Scientist: The target is region 4 of sigma-70, and the binder, a nanobody, covers a helical surface where leucines and isoleucines lie among polar and charged side chains.

The target sequence is: METHQIKKRGIDLTEKELGQMHYLNREIEKLNEELSWMECKSMIKSPLLTGMPFGTGVSDKTADYAVRMEEIRELIDLSIKKLLHTRAEIERFLQEIEDPELRLIIRLRSINNLGWQEIGEELGMDRRTASRKYQRFCEEKLA

The starting nanobody, numbered sequentially rather than by an antibody scheme, is: QVQLVESGGGLVQPGRSLRLSCAASGYIIYVLNMAWYRQAPGKQRELVASITSKGGANYADSVKGRFTISRDNGKNTVYLQMNSLKPEDTAVYYCNVGGGRYWGQGTQVTVSS

The two are predicted to dock like this:
């Protein structure tokens, strides 16, 4: 594989950039947990939620939850846009990889965000073998 | 753009089971929460079950112990196994992805003798 060809096609990826989708996925995951918590809390019509010291306001809490949930959805949107952009860059990079097994390892790890255990199970190989092939590729082929 | 296709609805007798499926198209589905809602005639739409991207499930009290939500991220699909169906479960069931963001067209479930 020639590093210059990959670089000239506007695909200049580092190992850190191949791992960027992992962090974006985790950020979205945390935002989703917060959103799920708010959704669950908004279903509860308990006196505890409506018995706050300023309980003379009839619908303020419902409006507050709706606004906060929408803000979280917007943050998720921004992270999804970054995730889609990063995926597109990695997909273009993958087109330059000759070895089908290696291409699949990188896709499962860097795009599908699978752990090494899951990748090993998917490919019928030991998780350390999958991880080592990925690391060797990163050391030998990335700038 | 997320597209959702529900299937598995129909007419069943009380005490029987149904399994709803919702296939989502789009790359990003695996990072999103998924849920089933239902709306019976003359009633507000209500959450039936939800499942996080990590598999944590929540259920409405009215279906707890009878319904099970699950997801298959490899197929971008969320399921609702509905056991011991009652006439009061009759409703249009909606697939939801993204905590209220994307909605399916709905599938009718009718439980009658």

How does it sit?

Colleague: Structures and outcomes here are all computed, with each effect judged by comparing predicted interfaces rather than by measurement. CDR1 lies against the target's Asn25, Asn32 and a greasy patch around Ile80, CDR2 reaches Glu29, and CDR3 meets Arg73 and Asp77. Each candidate is compared with the template, the best design so far.

Scientist: What does L32F/G98R/G99Q/R101H do?

Colleague: It is predicted to weaken binding, and no reliable pose emerges. In the template, CDR3's Arg101 forms a salt bridge with the target's Asp77, which a mostly neutral histidine would struggle to keep. The other three substitutions add bulk near the target, so the cause is uncertain.

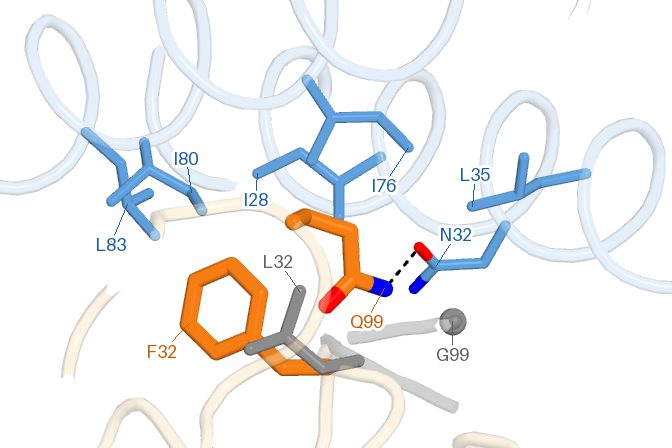
L32F and G99Q near the target's Asn32, Leu35 and Ile80, with old side chains gray, new ones orange and target residues blue. Here and below, any dashes link polar atoms that lie close in one sampled model; only those that persist from model to model count as bonds in the text.

Scientist: And Y27D/K54S/G98R/G100L?

Colleague: Predicted affinity falls, with no dependable placement. CDR1's Tyr27 rests against the target's Met21, Arg87 and Ile111, while CDR2's Lys54 pairs with its Glu29. Aspartate lacks the ring and serine the charge, either of which may matter.

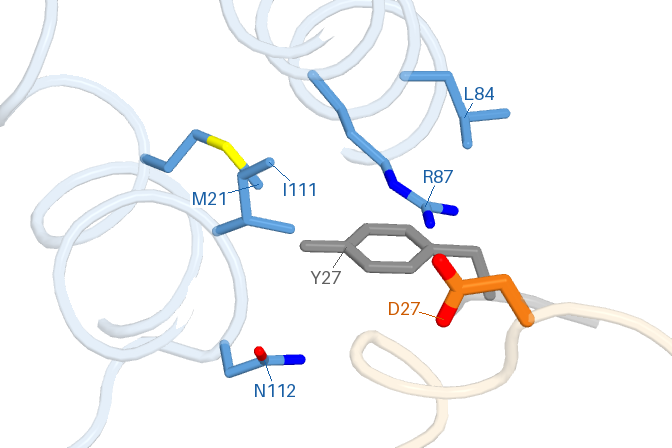
Y27D, overlaid on the template's pose, near the target's Met21, Arg87 and Ile111.

Scientist: How about Y30F/R101K?

Colleague: This candidate ranks worse, and its position is unresolved. Both substitutions are conservative, but phenylalanine lacks the hydroxyl of Tyr30, which hydrogen-bonds to the target's Asn25. Lysine keeps Arg101's charge without its flat, multi-donor tip.

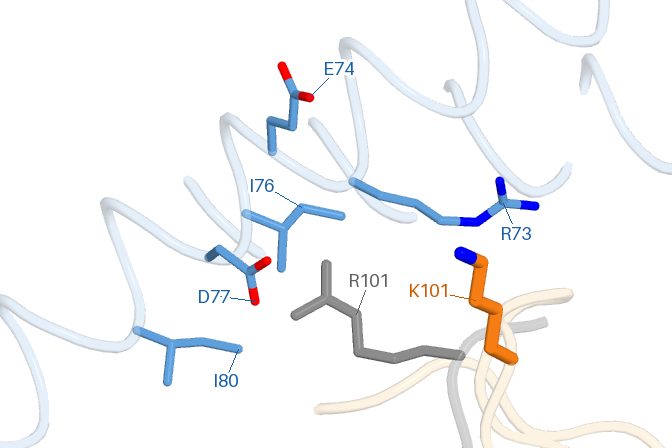
R101K, overlaid on the template's pose, near the target's Arg73 and Asp77.

Scientist: What happens with Y27H/G99R?

Colleague: Predicted affinity is lower, and the binding geometry is uncertain. Histidine offers a smaller ring than Tyr27. The backbone of Gly99 hydrogen-bonds to the target's Arg73, so an arginine there might bring like charges together.

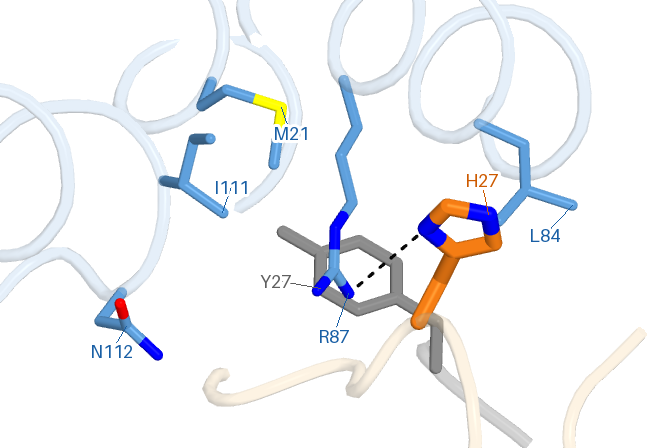
Y27H beside the target's Met21, Arg87 and Ile111.

Scientist: And Y27W/Y30W/S53I/G100P?

Colleague: Predicted affinity decreases. The tryptophans replace tyrosines that hydrogen-bond to the target's Ile111 backbone and Asn25, and proline restricts a flexible CDR3. Without a trustworthy pose, I can't separate crowding from lost bonds or stiffness.

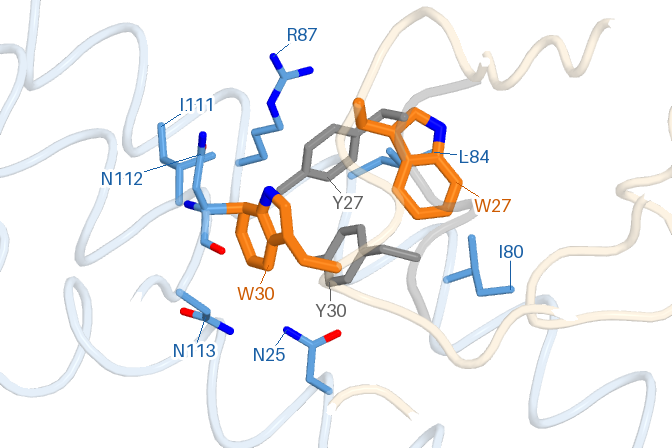
Y27W and Y30W near the target's Asn25, Arg87 and Ile111.

Scientist: What about I28R/L32Y?

Colleague: The pair is predicted to weaken binding, and no clear arrangement appears. The binder's Ile28 sits on the target's Ile80 and Leu83, an awkward place for a charge. Its Leu32 only grazes the target, and tyrosine's own effect there can't be read from this pair.

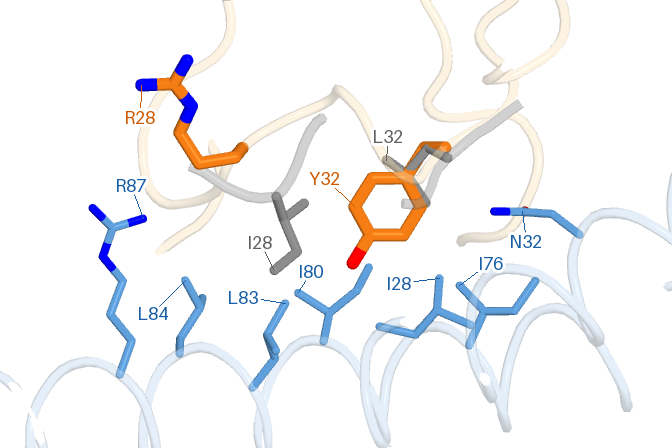
L32Y and I28R near the target's Asn32, Ile80 and Leu83.

Scientist: How does Y30R/G100R fare?

Colleague: It ranks worse, with no credible docking. Tyr30's ring no longer lies on the target's Asn25, and position 100 gains a positive charge near its Arg73. Either could contribute.

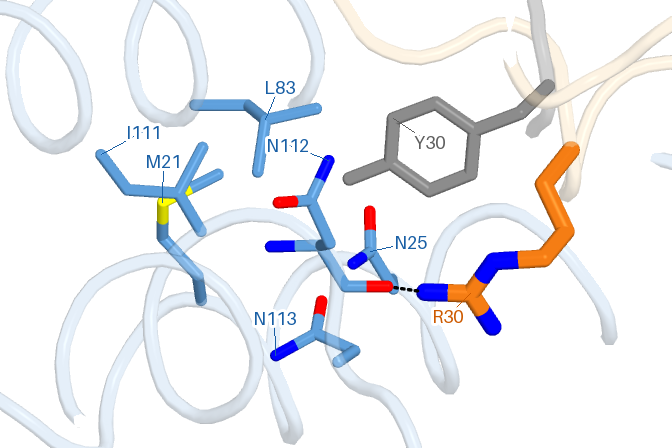
Y30R near the target's Met21, Asn25 and Ile111.

Scientist: And Y30D/G99E?

Colleague: Predicted affinity falls, and the pose is undetermined. Aspartate is much shorter than Tyr30 and may miss the target's Asn25. Glutamate at 99 could be attracted to the target's Arg73, but also repelled by its Glu39.

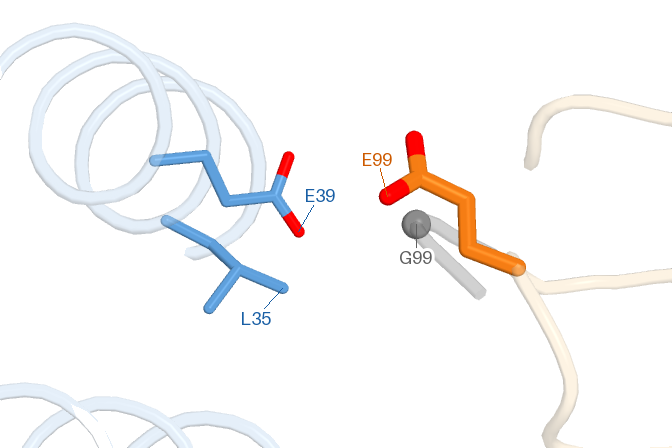
G99E near the target's Leu35 and Glu39.

Scientist: What does Y27L/G99S give?

Colleague: Lower predicted affinity, without a convincing pose. Leucine is hydrophobic but can't reproduce Tyr27's hydrogen bond to the target's Ile111 backbone. Serine could in principle keep Gly99's backbone bond, though the pair doesn't tell us.

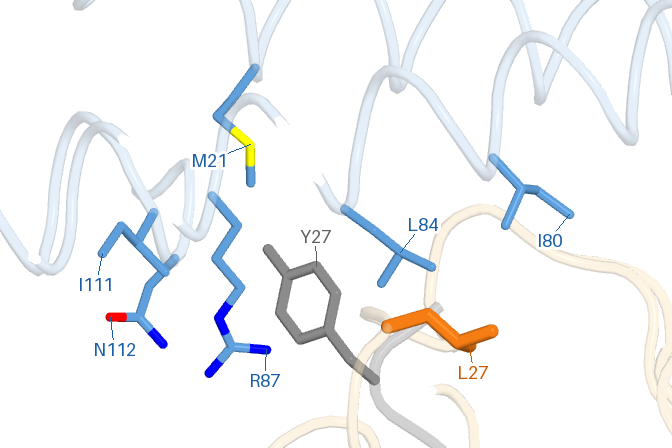
Y27L near the target's Met21, Arg87 and Ile111.

Scientist: What about V31F/L32Y?

Colleague: Predicted affinity rises, and this becomes the template. In CDR1, Val31 lay on the target's Asn25 and Ile28; Phe31 covers Ile80 and Leu83 instead, keeping the backbone bond to Asn32. Where Leu32 made little contact, Tyr32 rests on the target's Ile76 and Ile80 and hydrogen-bonds to Asp77. The pose shifts, separating the binder's Tyr30 from Asn25 and its Ile28 from Leu83. The two rings plausibly cover the hydrophobic patch better. Since L32Y also appeared with I28R, its companion seems to matter.

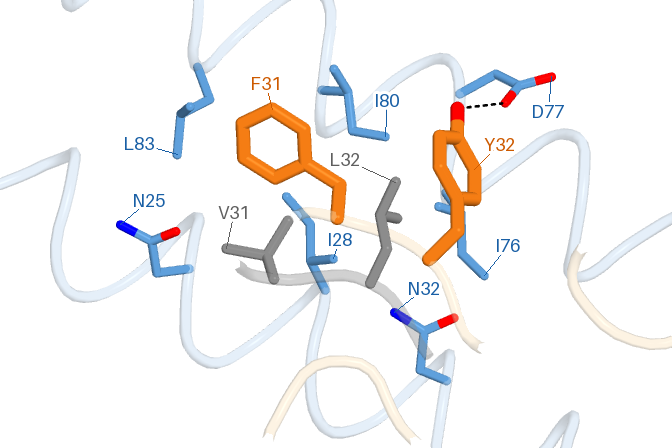
V31F and L32Y among the target's Asn32, Ile76, Asp77, Ile80 and Leu83.

Scientist: And G98N/G99S?

Colleague: It is predicted to strengthen binding, so both substitutions carry forward. Gly98 hardly met the target, whereas Asn98 lies against its Arg73 and hydrogen-bonds to it through both residues' backbones. Ser99 keeps its own backbone bond to Arg73 and adds contact with Leu35. CDR2's Ser53 also gains a hydrogen bond to the target's Asn32. Small polar side chains seem to suit this spot, although G99S is not sufficient in every background, as Y27L/G99S shows.

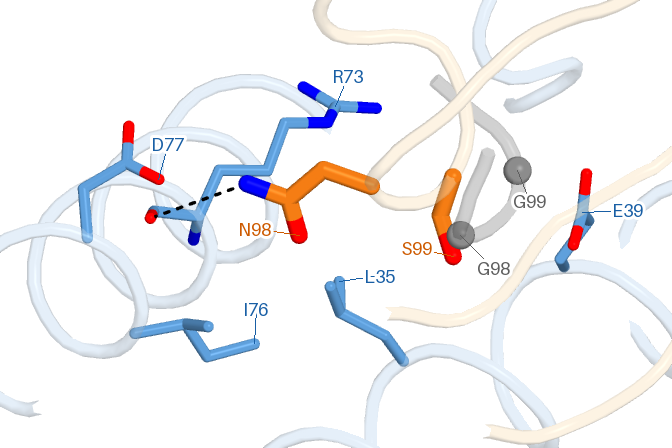
G99S and G98N near the target's Leu35, Glu39 and Arg73.

Scientist: How does Y32R/N96L/N98V/G100V compare?

Colleague: Predicted affinity falls sharply. The nanobody adopts a different pose, with Leu96 on the target's Met43 and Val98 on Glu39, Cys40 and Met43. Arg32 and Val100 find no lasting partner. The new contacts apparently don't make up for losing Tyr32 on the isoleucines and Asn98 on Arg73.

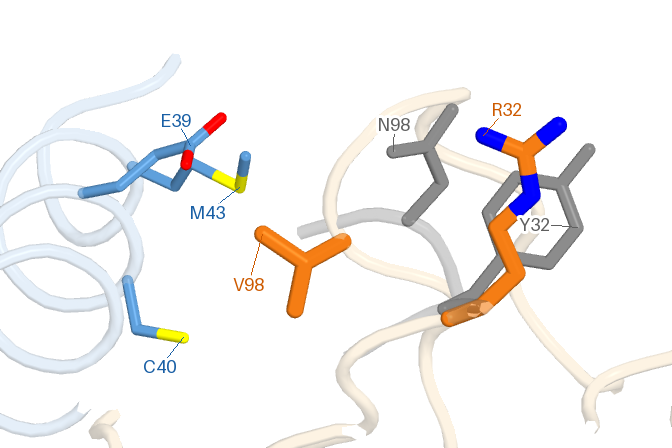
N98V and Y32R, with the template overlaid on the new pose, and the target's Glu39, Cys40 and Met43.

Scientist: What about N58A/N98A?

Colleague: That candidate ranks far worse and has no reliable placement. CDR2's Asn58 touches the target's Cys40, and Asn98 holds Arg73. Alanine removes both amides, so I can't assign the loss to one.

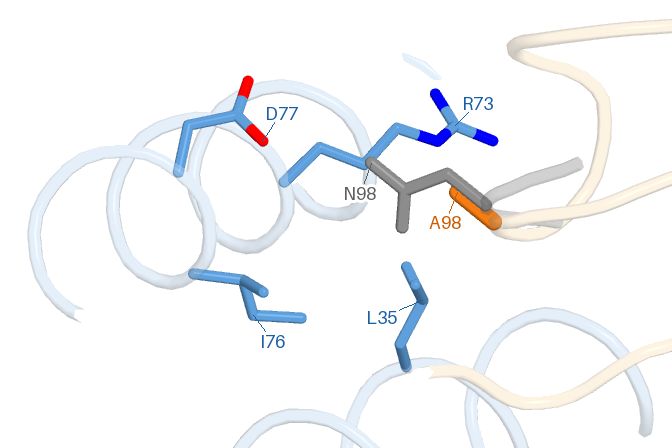
N98A near the target's Leu35, Arg73 and Asp77.

Scientist: And I28L/Y32F?

Colleague: Predicted affinity is much lower. The binder's Leu28 meets the target's Leu83 and Leu84 more fully than isoleucine did, and Phe32 still covers Ile76 and Ile80, but the hydrogen bond to Asp77 is gone. The pose shifts: Tyr27 and Phe31 gain some contacts, while the binder's Asn33 loses its hold on the target's Asn32. Extra packing seems a poor exchange for those polar anchors.

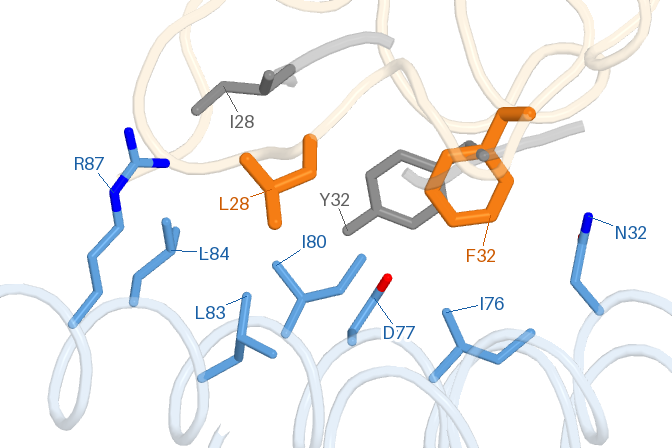
Y32F and I28L near the target's Asp77, Ile80, Leu83 and Leu84.

Scientist: What does Y27F/Y32F do?

Colleague: It is predicted to weaken binding greatly, leaving the pose unsettled. In this template both tyrosines hydrogen-bond to the target's Asp77. Only their hydroxyls are removed, which suggests that at least one is important.

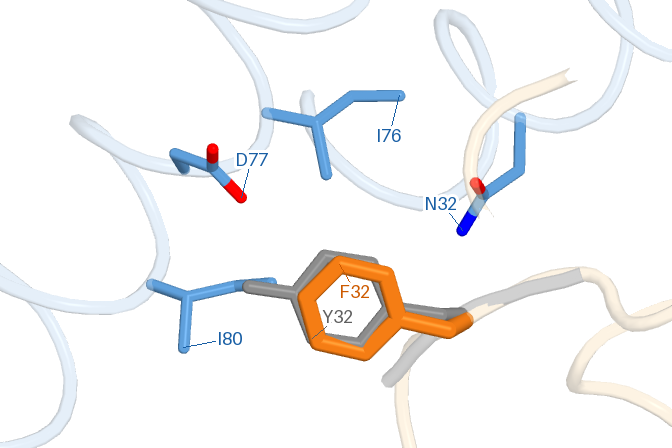
Y32F, overlaid on the template's pose, near the target's Ile76, Asp77 and Ile80.

Scientist: How about N33M/S50V?

Colleague: Predicted affinity decreases steeply, with no believable docking. CDR1's Asn33 lies on the target's Asn32 and bonds to its backbone, a role methionine is poorly equipped for. CDR2's Ser50 only brushes the target's Glu39, but valine would put a greasy group near that charge.

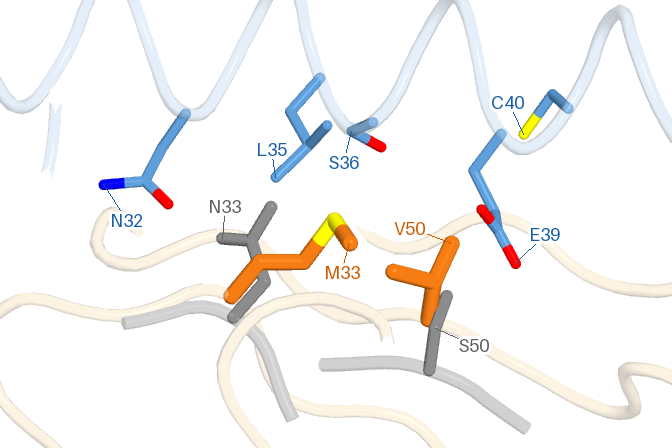
N33M and S50V near the target's Asn32, Ser36 and Glu39.

Scientist: And Y32L/N98G/S99T/G100R?

Colleague: It ranks much worse, and no pose is dependable. Reverting positions 32 and 98 removes the side chains that engage the target's Asp77 and Arg73. Threonine adds a branch near its Leu35, and arginine a charge near Arg73, so several causes are possible.

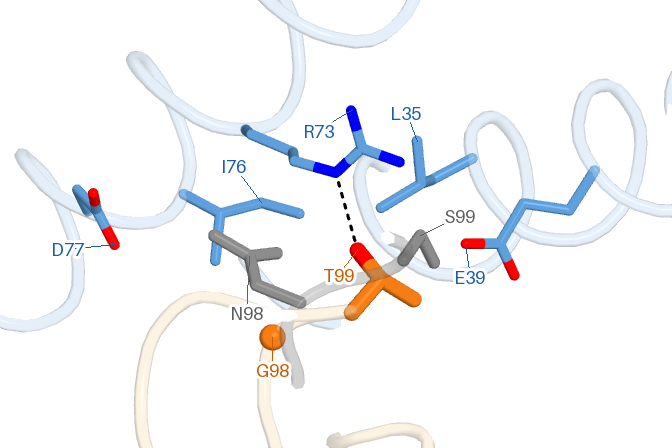
S99T and N98G near the target's Leu35, Glu39 and Arg73.

Scientist: What happens with I28P/M34A/K54G/G56S?

Colleague: Predicted affinity increases, making this the template. Pro28 rests on the target's Leu84, which isoleucine only skimmed. Tyr27 gives up its bond to Asp77 and lies across Ile80, Lys81 and Leu84. Phe31 leaves Leu84, framework Tyr37 loses its bond to the target's Glu39, and Gly54 drops the salt bridge to Glu29. Ala34 and Ser56 have no steady target partner. Proline may shape CDR1 favorably, but the contacts don't establish which substitution helps.

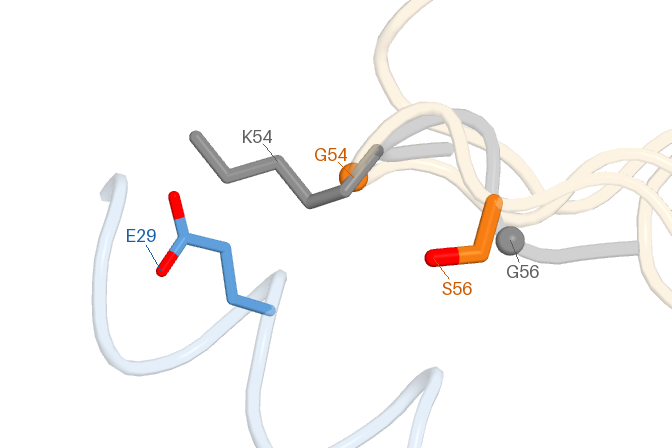
K54G and G56S near the target's Glu29.

Scientist: Which design is best overall?

Colleague: That one, which combines V31F/L32Y, G98N/G99S and I28P/M34A/K54G/G56S. It ranks far better than the start, though its predicted interface is only moderately confident.

Its sequence is: QVQLVESGGGLVQPGRSLRLSCAASGYPIYFYNAAWYRQAPGKQRELVASITSGGSANYADSVKGRFTISRDNGKNTVYLQMNSLKPEDTAVYYCNVNSGRYWGQGTQVTVSS

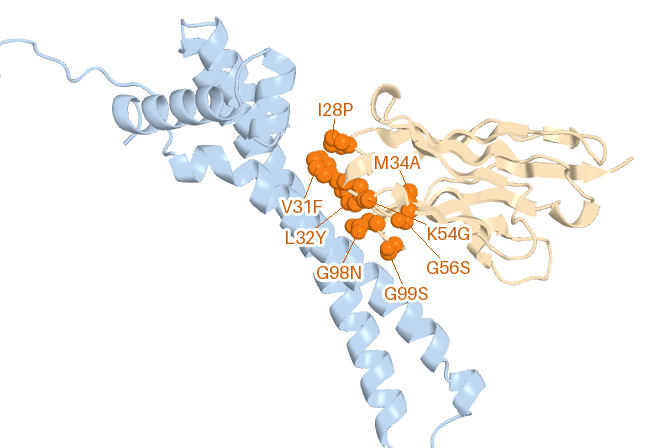
The whole final complex, with the target pale blue, the binder pale orange and side chains that differ from the start as orange spheres.

Scientist: So what does this target want from a binder?

Colleague: The predictions favor rings over the target's Ile76, Ile80, Leu83 and Leu84, supplied by the binder's Tyr27, Pro28, Phe31 and Tyr32. Position 32 appears to need its hydroxyl too, for the target's Asp77, which the binder's Tyr102 also hydrogen-bonds.

Beside that patch, they favor small polar side chains. The binder's Asn33 bonds to the target's Asn32 and Ser36, Ser53 to Asn32, Asn98 to Arg73, and Ser99 to Arg73 and Glu39.

They disfavor swapping those polar anchors for hydrophobic groups, or placing arginine on the greasy patch or beside the target's Arg73, while the salt bridge to Glu29 looks dispensable. Because every candidate combines substitutions, these single-position preferences remain inferences.